The target is a CheC-like family protein from Spirochaetales.

Target sequence: MDVKIINPFLISCENAFKNMFDMPPQHKDPYLLDPNAGHAWEISGLLGLTGDCNGVVAFRLHKILADKMLERSGIEIVIESEREELAKQLVSEFTNIIAGNAISEIKNRDIQVSPPVVVAGKDHTLSWPKNYPIIGIPFATQYGPFEVDVCFK

Starting binder sequence: RRRRRRRISLRVDVDPETNTLTILLRIVDEDDDGEEVEEIDVMALQALGDDGDDPDDFVINITFPSGTVVVVRFKPNGSVQVSVTIPPQ

Structure prediction before any mutation:
């Protein structure tokens, strides 16, 4: 497992959760993810990496944690019916922030991010291309787990 | 077992300056009593005029319990395409 590639993402998540939500997470040991039998989640934020490295970053969580992130974000919720949309928008922005901060720490590499994609729905799973290792970085918070999955070609 | 009823909502905003689409897609499956049994939401920014499959694409499939699959294609040029495959009833 290449710590130089993974460590920036781990640090980025820890800093962003602490700074944006006052919700410092605890990471668990990174692991090699099964591309066809991953855990089921409720919300996934995805974005592509291009340039000197090519890959995908996925931020995976449940609705309860997304709601708490929104509550702690400082975003004003004027109309309650907009809460679910705002939470998905926040997941999109967060995915972009953690990936952008992580790749900025990878020295001597010119890496760009795609626009993020957010997919929500109960019990969805991801299938990844089989040819590349996928590293899962699990985290715990007081409001539930999340995971950041990173795959480089 | 009765077939699910499916409602699809799609909002697309076009930005001709960047040649991109903002896509908000919502798929809701209901049983014959009108109860929601599955809701899928997709929010994406997709390039206008993108072609189909390319062997260099990085493809992620997101599978839901209904068998619906959201396919996200990350293009080498940094753009994104999203499509949905819905199983027959």

All structures and outcomes here are computed predictions, untested by experiment.

## Design 1

Would Ala44Gln likely compromise the binder's hold on the target?

Result: Yes, the predicted hold weakens. Both side chains rest against target Val117. Binder Leu45 gains a backbone hydrogen bond to target Pro116, but binder Ile60 loses target Val56. A long polar side chain may suit this hydrophobic spot less well than alanine, which stays.

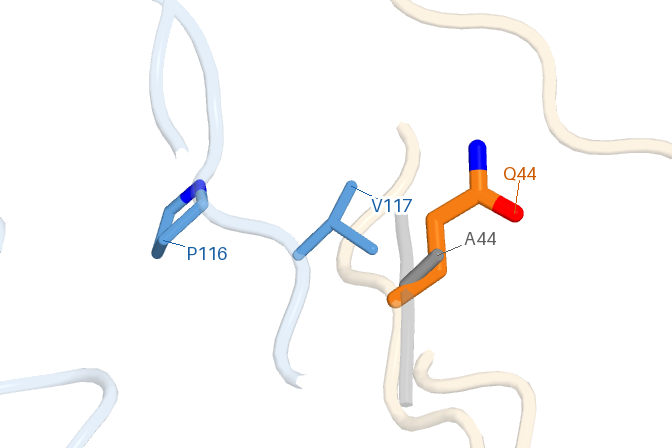
Ala44Gln beside target Pro116 and Val117, with the old side chain gray, the new one orange and target residues blue. The close-ups each come from a single predicted structure, whose polar contacts are dashed; the text counts only contacts that most of the models share.

## Design 2

Does the Leu45Thr variant bind more tightly or more loosely than the parent sequence?

Result: More tightly, by prediction, so it becomes the parent sequence. Leucine packs against target Pro115, whereas threonine only grazes Pro115 and Pro116. The contacts do not explain the gain, though threonine's preference for β-strands may help in the binder's third strand.

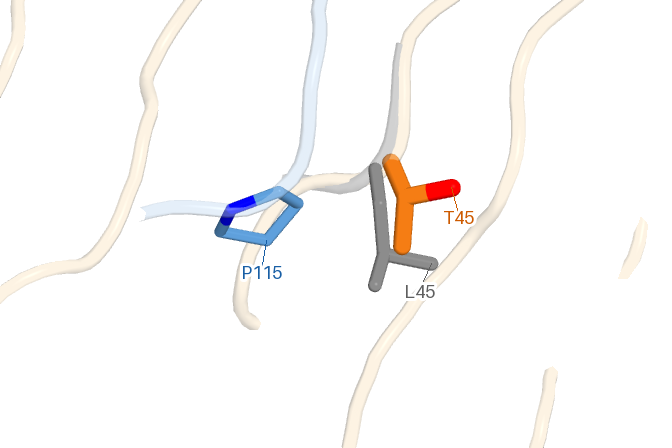
Leu45Thr beside target Pro115.

## Design 3

Is the variant with Glu36Val, Asp41Val, Phe58Met and Ile62Val predicted to bind more strongly?

Result: Yes, it appears to, and all four substitutions carry forward. Binder position 36 has no lasting target contact either way. Val41, like aspartate, packs against target Lys88 and forms a backbone hydrogen bond with Ala120.

Met58 keeps target Gly55, Val56, Pro129 and Lys153 but gives up Trp128 and Cys151. Val62 keeps target Val119, His124 and Leu126 but loses Leu46, while binder Val70 now reaches target Val119. No single substitution can take the credit.

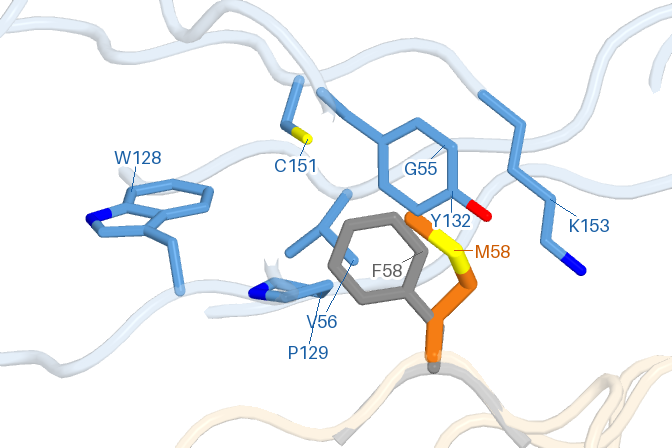
Phe58Met among target Gly55, Val56, Trp128, Pro129, Cys151 and Lys153.

## Design 4

Would Val42Tyr, Met43Val, Ala44Leu and Val59Ile likely loosen the hold?

Result: Yes, the modelled hold is far weaker, and the parent sequence stays. The binder shifts position. Val43 loses methionine's packing against target Lys88 and Gln89 and its backbone bond to Val118. Leu44 leaves target Val117, Tyr42 makes no lasting contact, and binder Val41 loses its bond to target Ala120. The third strand's pairing with the target appears to come undone.

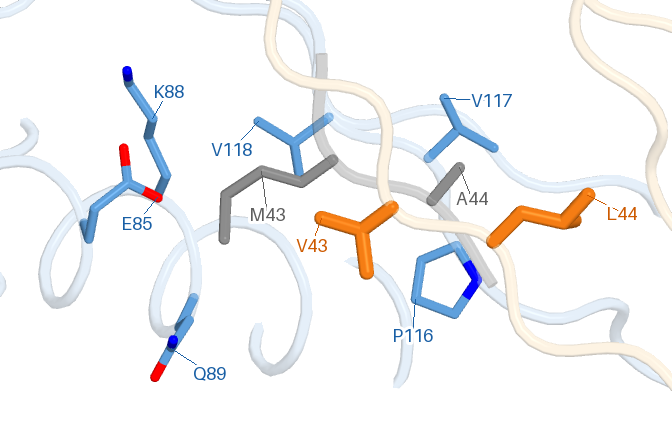
Met43Val and Ala44Leu near target Lys88, Gln89, Val117 and Val118.

## Design 5

Does Thr85Asp make binding tighter or looser?

Result: Neither; predicted binding is about the same, and the substitution is not kept. Neither side chain engages the target from this spot on the binder's sixth strand, which probably explains why the added charge is tolerated.

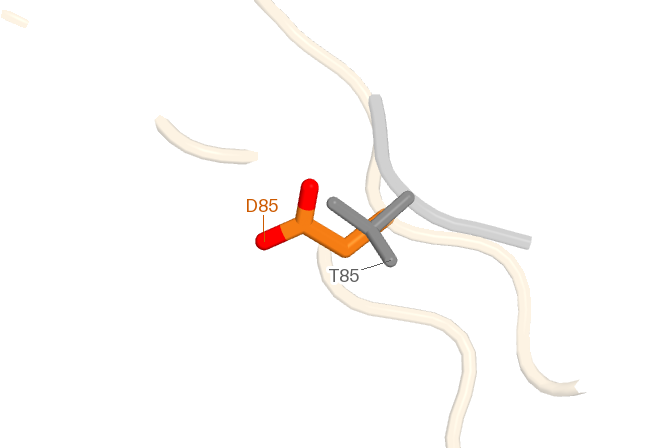
Thr85Asp, with no target residue close enough to show.

## Design 6

Is Ala47Pro predicted to strengthen binding?

Result: No, it appears comparable, so alanine stays. Proline removes a backbone hydrogen-bond donor, but binder position 47 has no lasting target contact before or after.

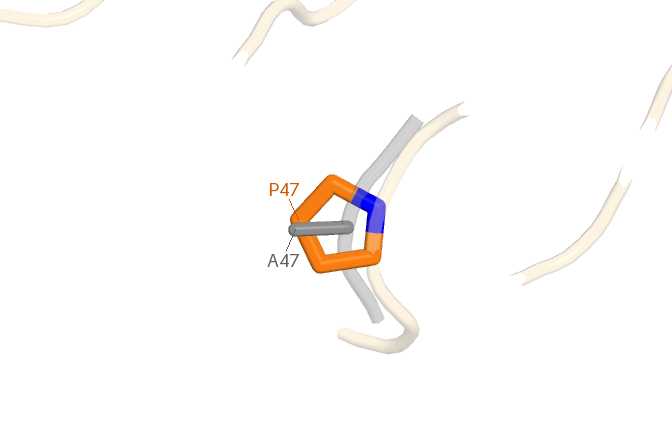
Ala47Pro, with no target residue in range.

## Design 7

Would Met43Asn, Thr45Phe, Val70Phe and Val80Ser likely compromise the hold?

Result: Yes, a weaker hold is predicted, and none is kept. Asn43 preserves the backbone bond to target Val118 but no longer packs against Lys88 and Gln89. Phe70 loses target Val119, and Ser80 only brushes Val117. Binder Arg11 also loses its salt bridge to target Glu85. Phe45 settles against target Pro115, but the lost contacts plausibly outweigh this.

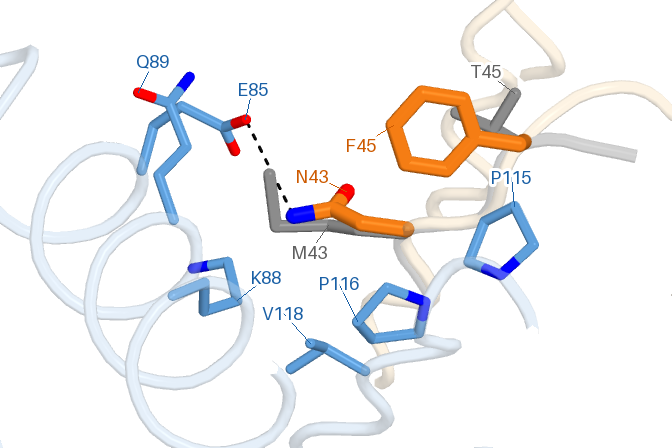
Met43Asn and Thr45Phe near target Lys88, Gln89, Pro115 and Val118.

## Design 8

With Arg11Met, Glu39Arg, Val70Phe and Phe74Leu, is binding tighter or looser?

Result: Far looser, by prediction, so the parent sequence stands. No reliable bound arrangement emerges, leaving only the old contacts to interpret. Methionine cannot replace binder Arg11's salt bridge to target Glu85, and leucine may underfill the space Phe74 occupies against target Leu46, Leu47, Gly48 and Val56.

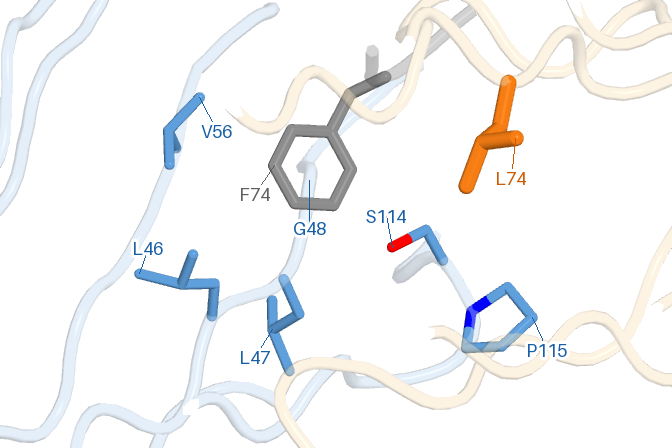
Phe74Leu overlaid on the parent's pose, near target Leu46, Leu47, Gly48 and Val56.

## Design 9

Are Glu39Phe, Ile40Ala, Asp56Glu and Val70Ile together predicted to strengthen binding?

Result: No, it appears much weaker, and all are dropped. Glu56 adds a salt bridge to target Lys153, and Ile70 still meets target Val119. However, Phe39 only skims target Ala120, Ala40 loses touch, and the backbone bonds from binder Val41 and Met43 to target Ala120 and Val118 disappear. Strand pairing seems to matter more than the new charge pair.

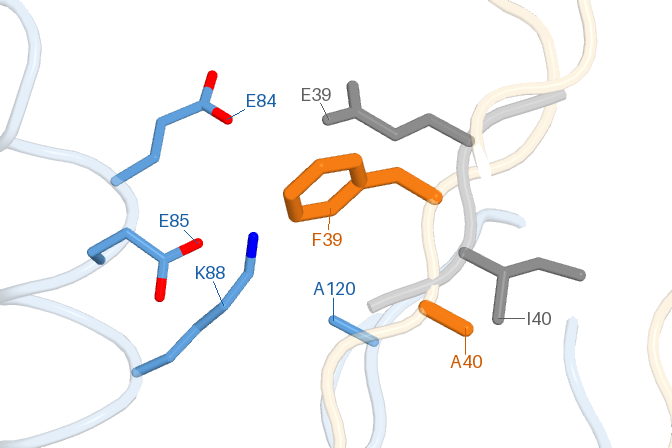
Glu39Phe and Ile40Ala near target Glu84, Glu85, Lys88 and Ala120.

## Design 10

Would Ile40Leu, Val42Lys, Pro76Asn and Gly78Met likely weaken the hold?

Result: Yes, greatly, according to the prediction, so none carries forward. Asn76 gains a hydrogen bond to target Asn54, and Met78 packs against target Gln112, while Leu40 and Lys42 touch only lightly.

Binder Glu39 now bonds to the target's Ala120 backbone, and binder Val41 switches to target Val118, suggesting that the strand slips by two residues. Glu39 gains a salt bridge to target Lys88, but binder Val41 and Met43 stop packing against that lysine.

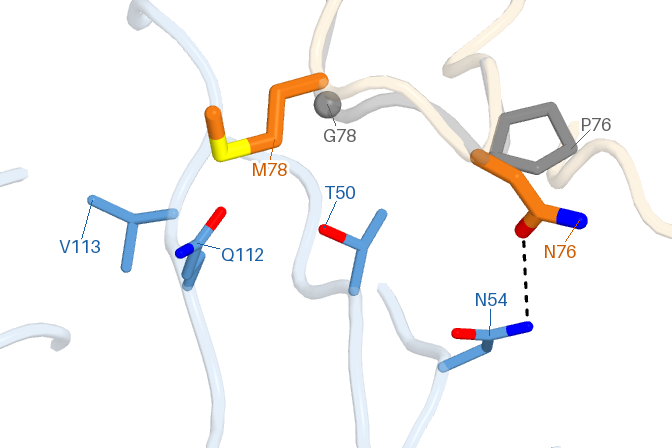
Gly78Met and Pro76Asn near target Thr50, Asn54 and Gln112.

## Design 11

Does Met58Phe tighten or loosen binding?

Result: Neither; expected binding is about equal, and methionine stays. Phenylalanine recovers target Trp128 and Cys151 without evident benefit. Either large hydrophobic side chain seems adequate, so the gain in Design 3 probably comes from its other substitutions.

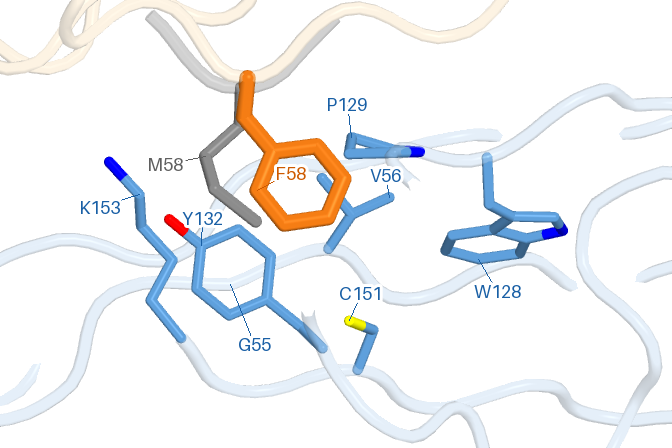
Met58Phe among target Val56, Trp128, Pro129, Cys151 and Lys153.

## Design 12

Is the variant with Val41Asp, Thr45Leu, Met58Phe and Val62Ile predicted to bind more strongly?

Result: No, it appears to bind more weakly, and these reversions are not kept. Asp41 forms a salt bridge with target Lys88, Leu45 gains packing and a backbone bond at target Pro116, and Ile62 keeps valine's partners. Yet the binder loses contacts from Arg11 to target Glu85, Phe64 to Ala120 and Val70 to Val119. Since Met58Phe alone is neutral, the other reversions are likelier causes.

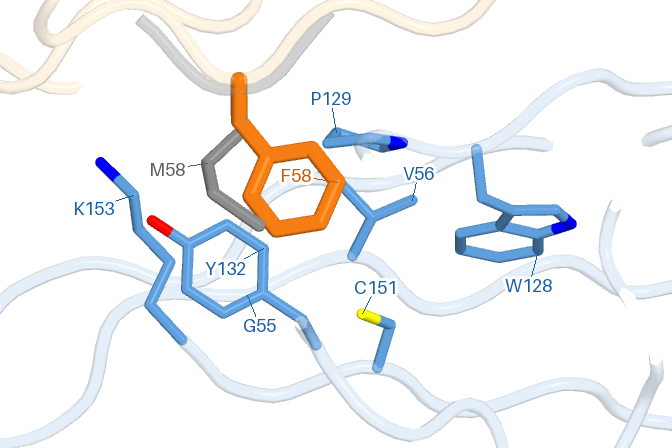
Met58Phe in this combination, near target Gly55, Val56, Trp128 and Pro129.

## Design 13

Would Met58Ser, Ile60Arg, Asn61His and Thr63Gln likely compromise the hold?

Result: Yes, the predicted hold is far weaker, with no dependable placement of the binder, and the parent sequence remains. In the parent's fourth strand, Ile60 packs against target Val56, Leu126 and Trp128, while Asn61 and Thr63 pair through their backbones with target Ser127 and Thr125. Putting a charge at position 60 and shrinking Met58 to serine probably spoils the hydrophobic packing beside that pairing.

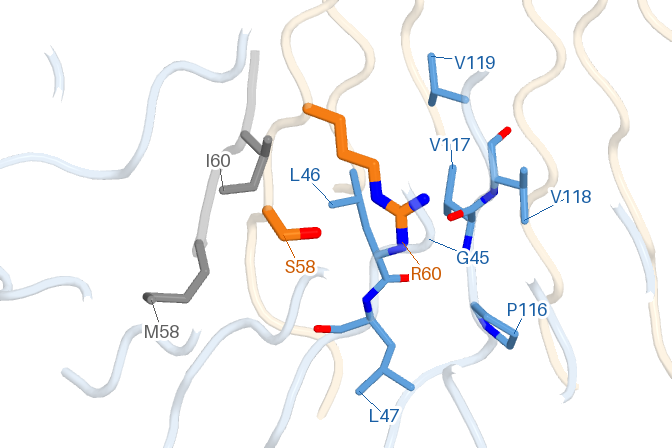
Met58Ser and Ile60Arg overlaid on the parent's pose, with target Leu46, Leu47, Val117 and Val119.

## Design 14

Do Val41Phe, Val42Met, Met43Tyr and Val82Trp make binding tighter or looser?

Result: Neither; modelled binding is similar, so the parent sequence is unchanged. Phe41 packs against target Glu84 and Lys88, and Tyr43 against Gln89 and Ser92. Met42 and Trp82 make only glancing contacts. The backbone bonds to target Ala120 and Val118 survive, which may be why this much added bulk is tolerated.

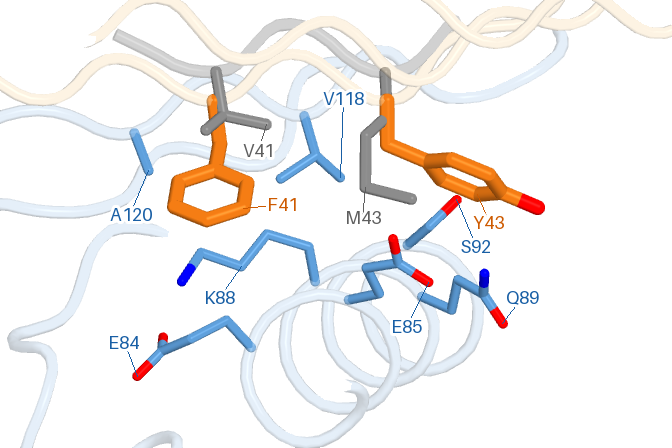
Met43Tyr and Val41Phe near target Glu84, Lys88, Gln89 and Ser92.

## Design 15

Is Ser83Thr predicted to strengthen binding?

Result: No, it appears comparable, and serine stays. The substitution adds only a methyl group, at a binder position with no lasting target contact.

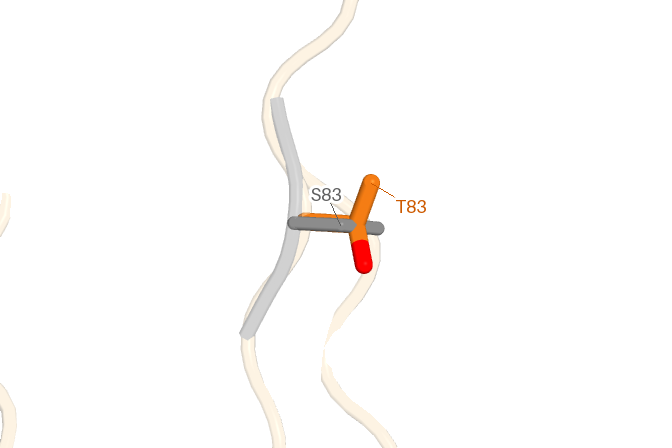
Ser83Thr, with no target residue near enough to draw.

## Design 16

Would Glu39Pro, Val59Ile, Val70Phe and Phe74Lys likely loosen the hold?

Result: Yes, a far weaker hold is expected, with no credible bound pose, and all are discarded. Lysine would bring a charge to the nonpolar patch around target Leu46 and Val56 that binder Phe74 covers. That is a plausible cause, though Phe70 appears only in weaker designs and proline could distort the third strand.

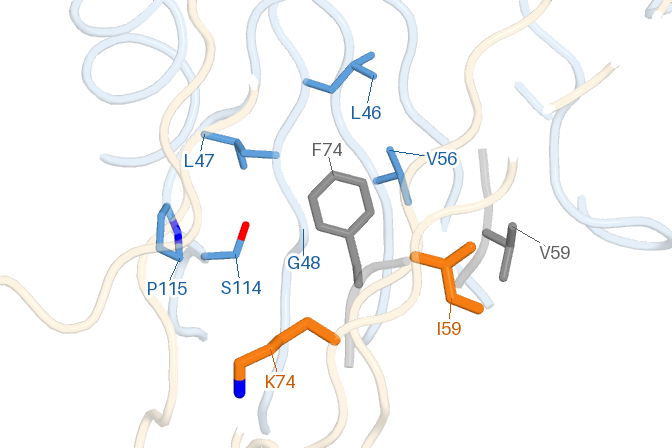
Phe74Lys and Val59Ile overlaid on the parent's pose, with target Leu46, Leu47, Gly48 and Val56.

## Design 17

With Ile60Met, Val62Gln, Pro65Thr and Val80Ile, is binding tighter or looser?

Result: Much looser, by prediction, and the parent sequence stays. The binder again cannot be placed reliably. Glutamine may be too polar for Val62's seat against target Val119, His124 and Leu126. The other substitutions also alter residues that pack on the target, including Pro65 against target Asp123, so the cause is unresolved.

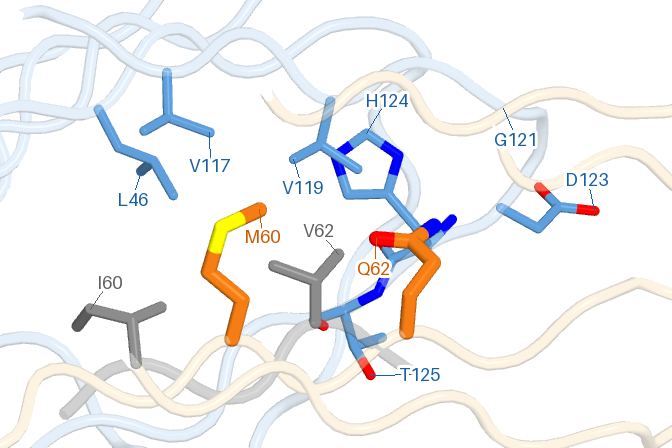
Ile60Met and Val62Gln overlaid on the parent's pose, near target Leu46, Val119, His124 and Thr125.

## What this target wants from a binder

Design 3 is the best overall, carrying Glu36Val, Asp41Val, Leu45Thr, Phe58Met and Ile62Val. It is predicted to bind far better than the starting binder, with a confidently modelled interface.

Final binder sequence: RRRRRRRISLRVDVDPETNTLTILLRIVDEDDDGEVVEEIVVMATQALGDDGDDPDDMVINVTFPSGTVVVVRFKPNGSVQVSVTIPPQ

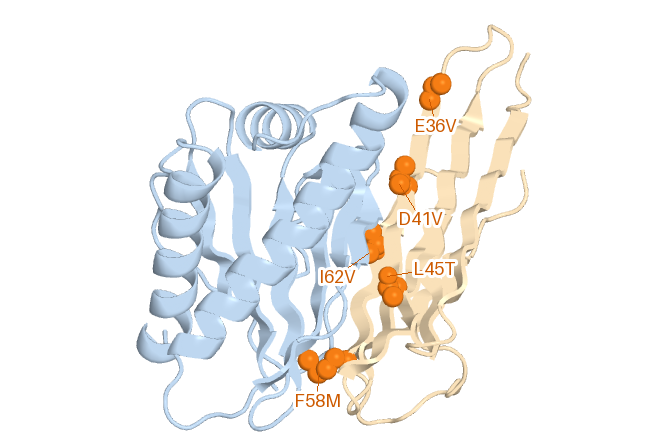
The final complex, with the target pale blue, the binder pale orange and side chains changed from the start as orange spheres.

The predictions favor two stretches of backbone pairing: binder positions 41 and 43 with target Ala120 and Val118, and binder 61 and 63 with target Ser127 and Thr125. Valine and methionine suit 41 and 43, packing against target Lys88, though aromatics are tolerated in combination. Alanine is preferred over glutamine at 44, and threonine over leucine at 45.

They also favor a hydrophobic binder face over target Leu46, Val56, Val117, Val119 and Leu126. This means methionine or phenylalanine at 58, isoleucine at 60, phenylalanine at 64 and 74, and valine at 62, 70, 72, 80 and 82. Binder Arg11 supplies a salt bridge to target Glu85, while positions 47, 83 and 85 accept the changes tried.

The predictions argue against polar or charged side chains on that hydrophobic face, phenylalanine at 70, and anything that unpairs or shifts the third strand, although this evidence comes from combined substitutions. Extra contacts alone do not ensure better predicted binding.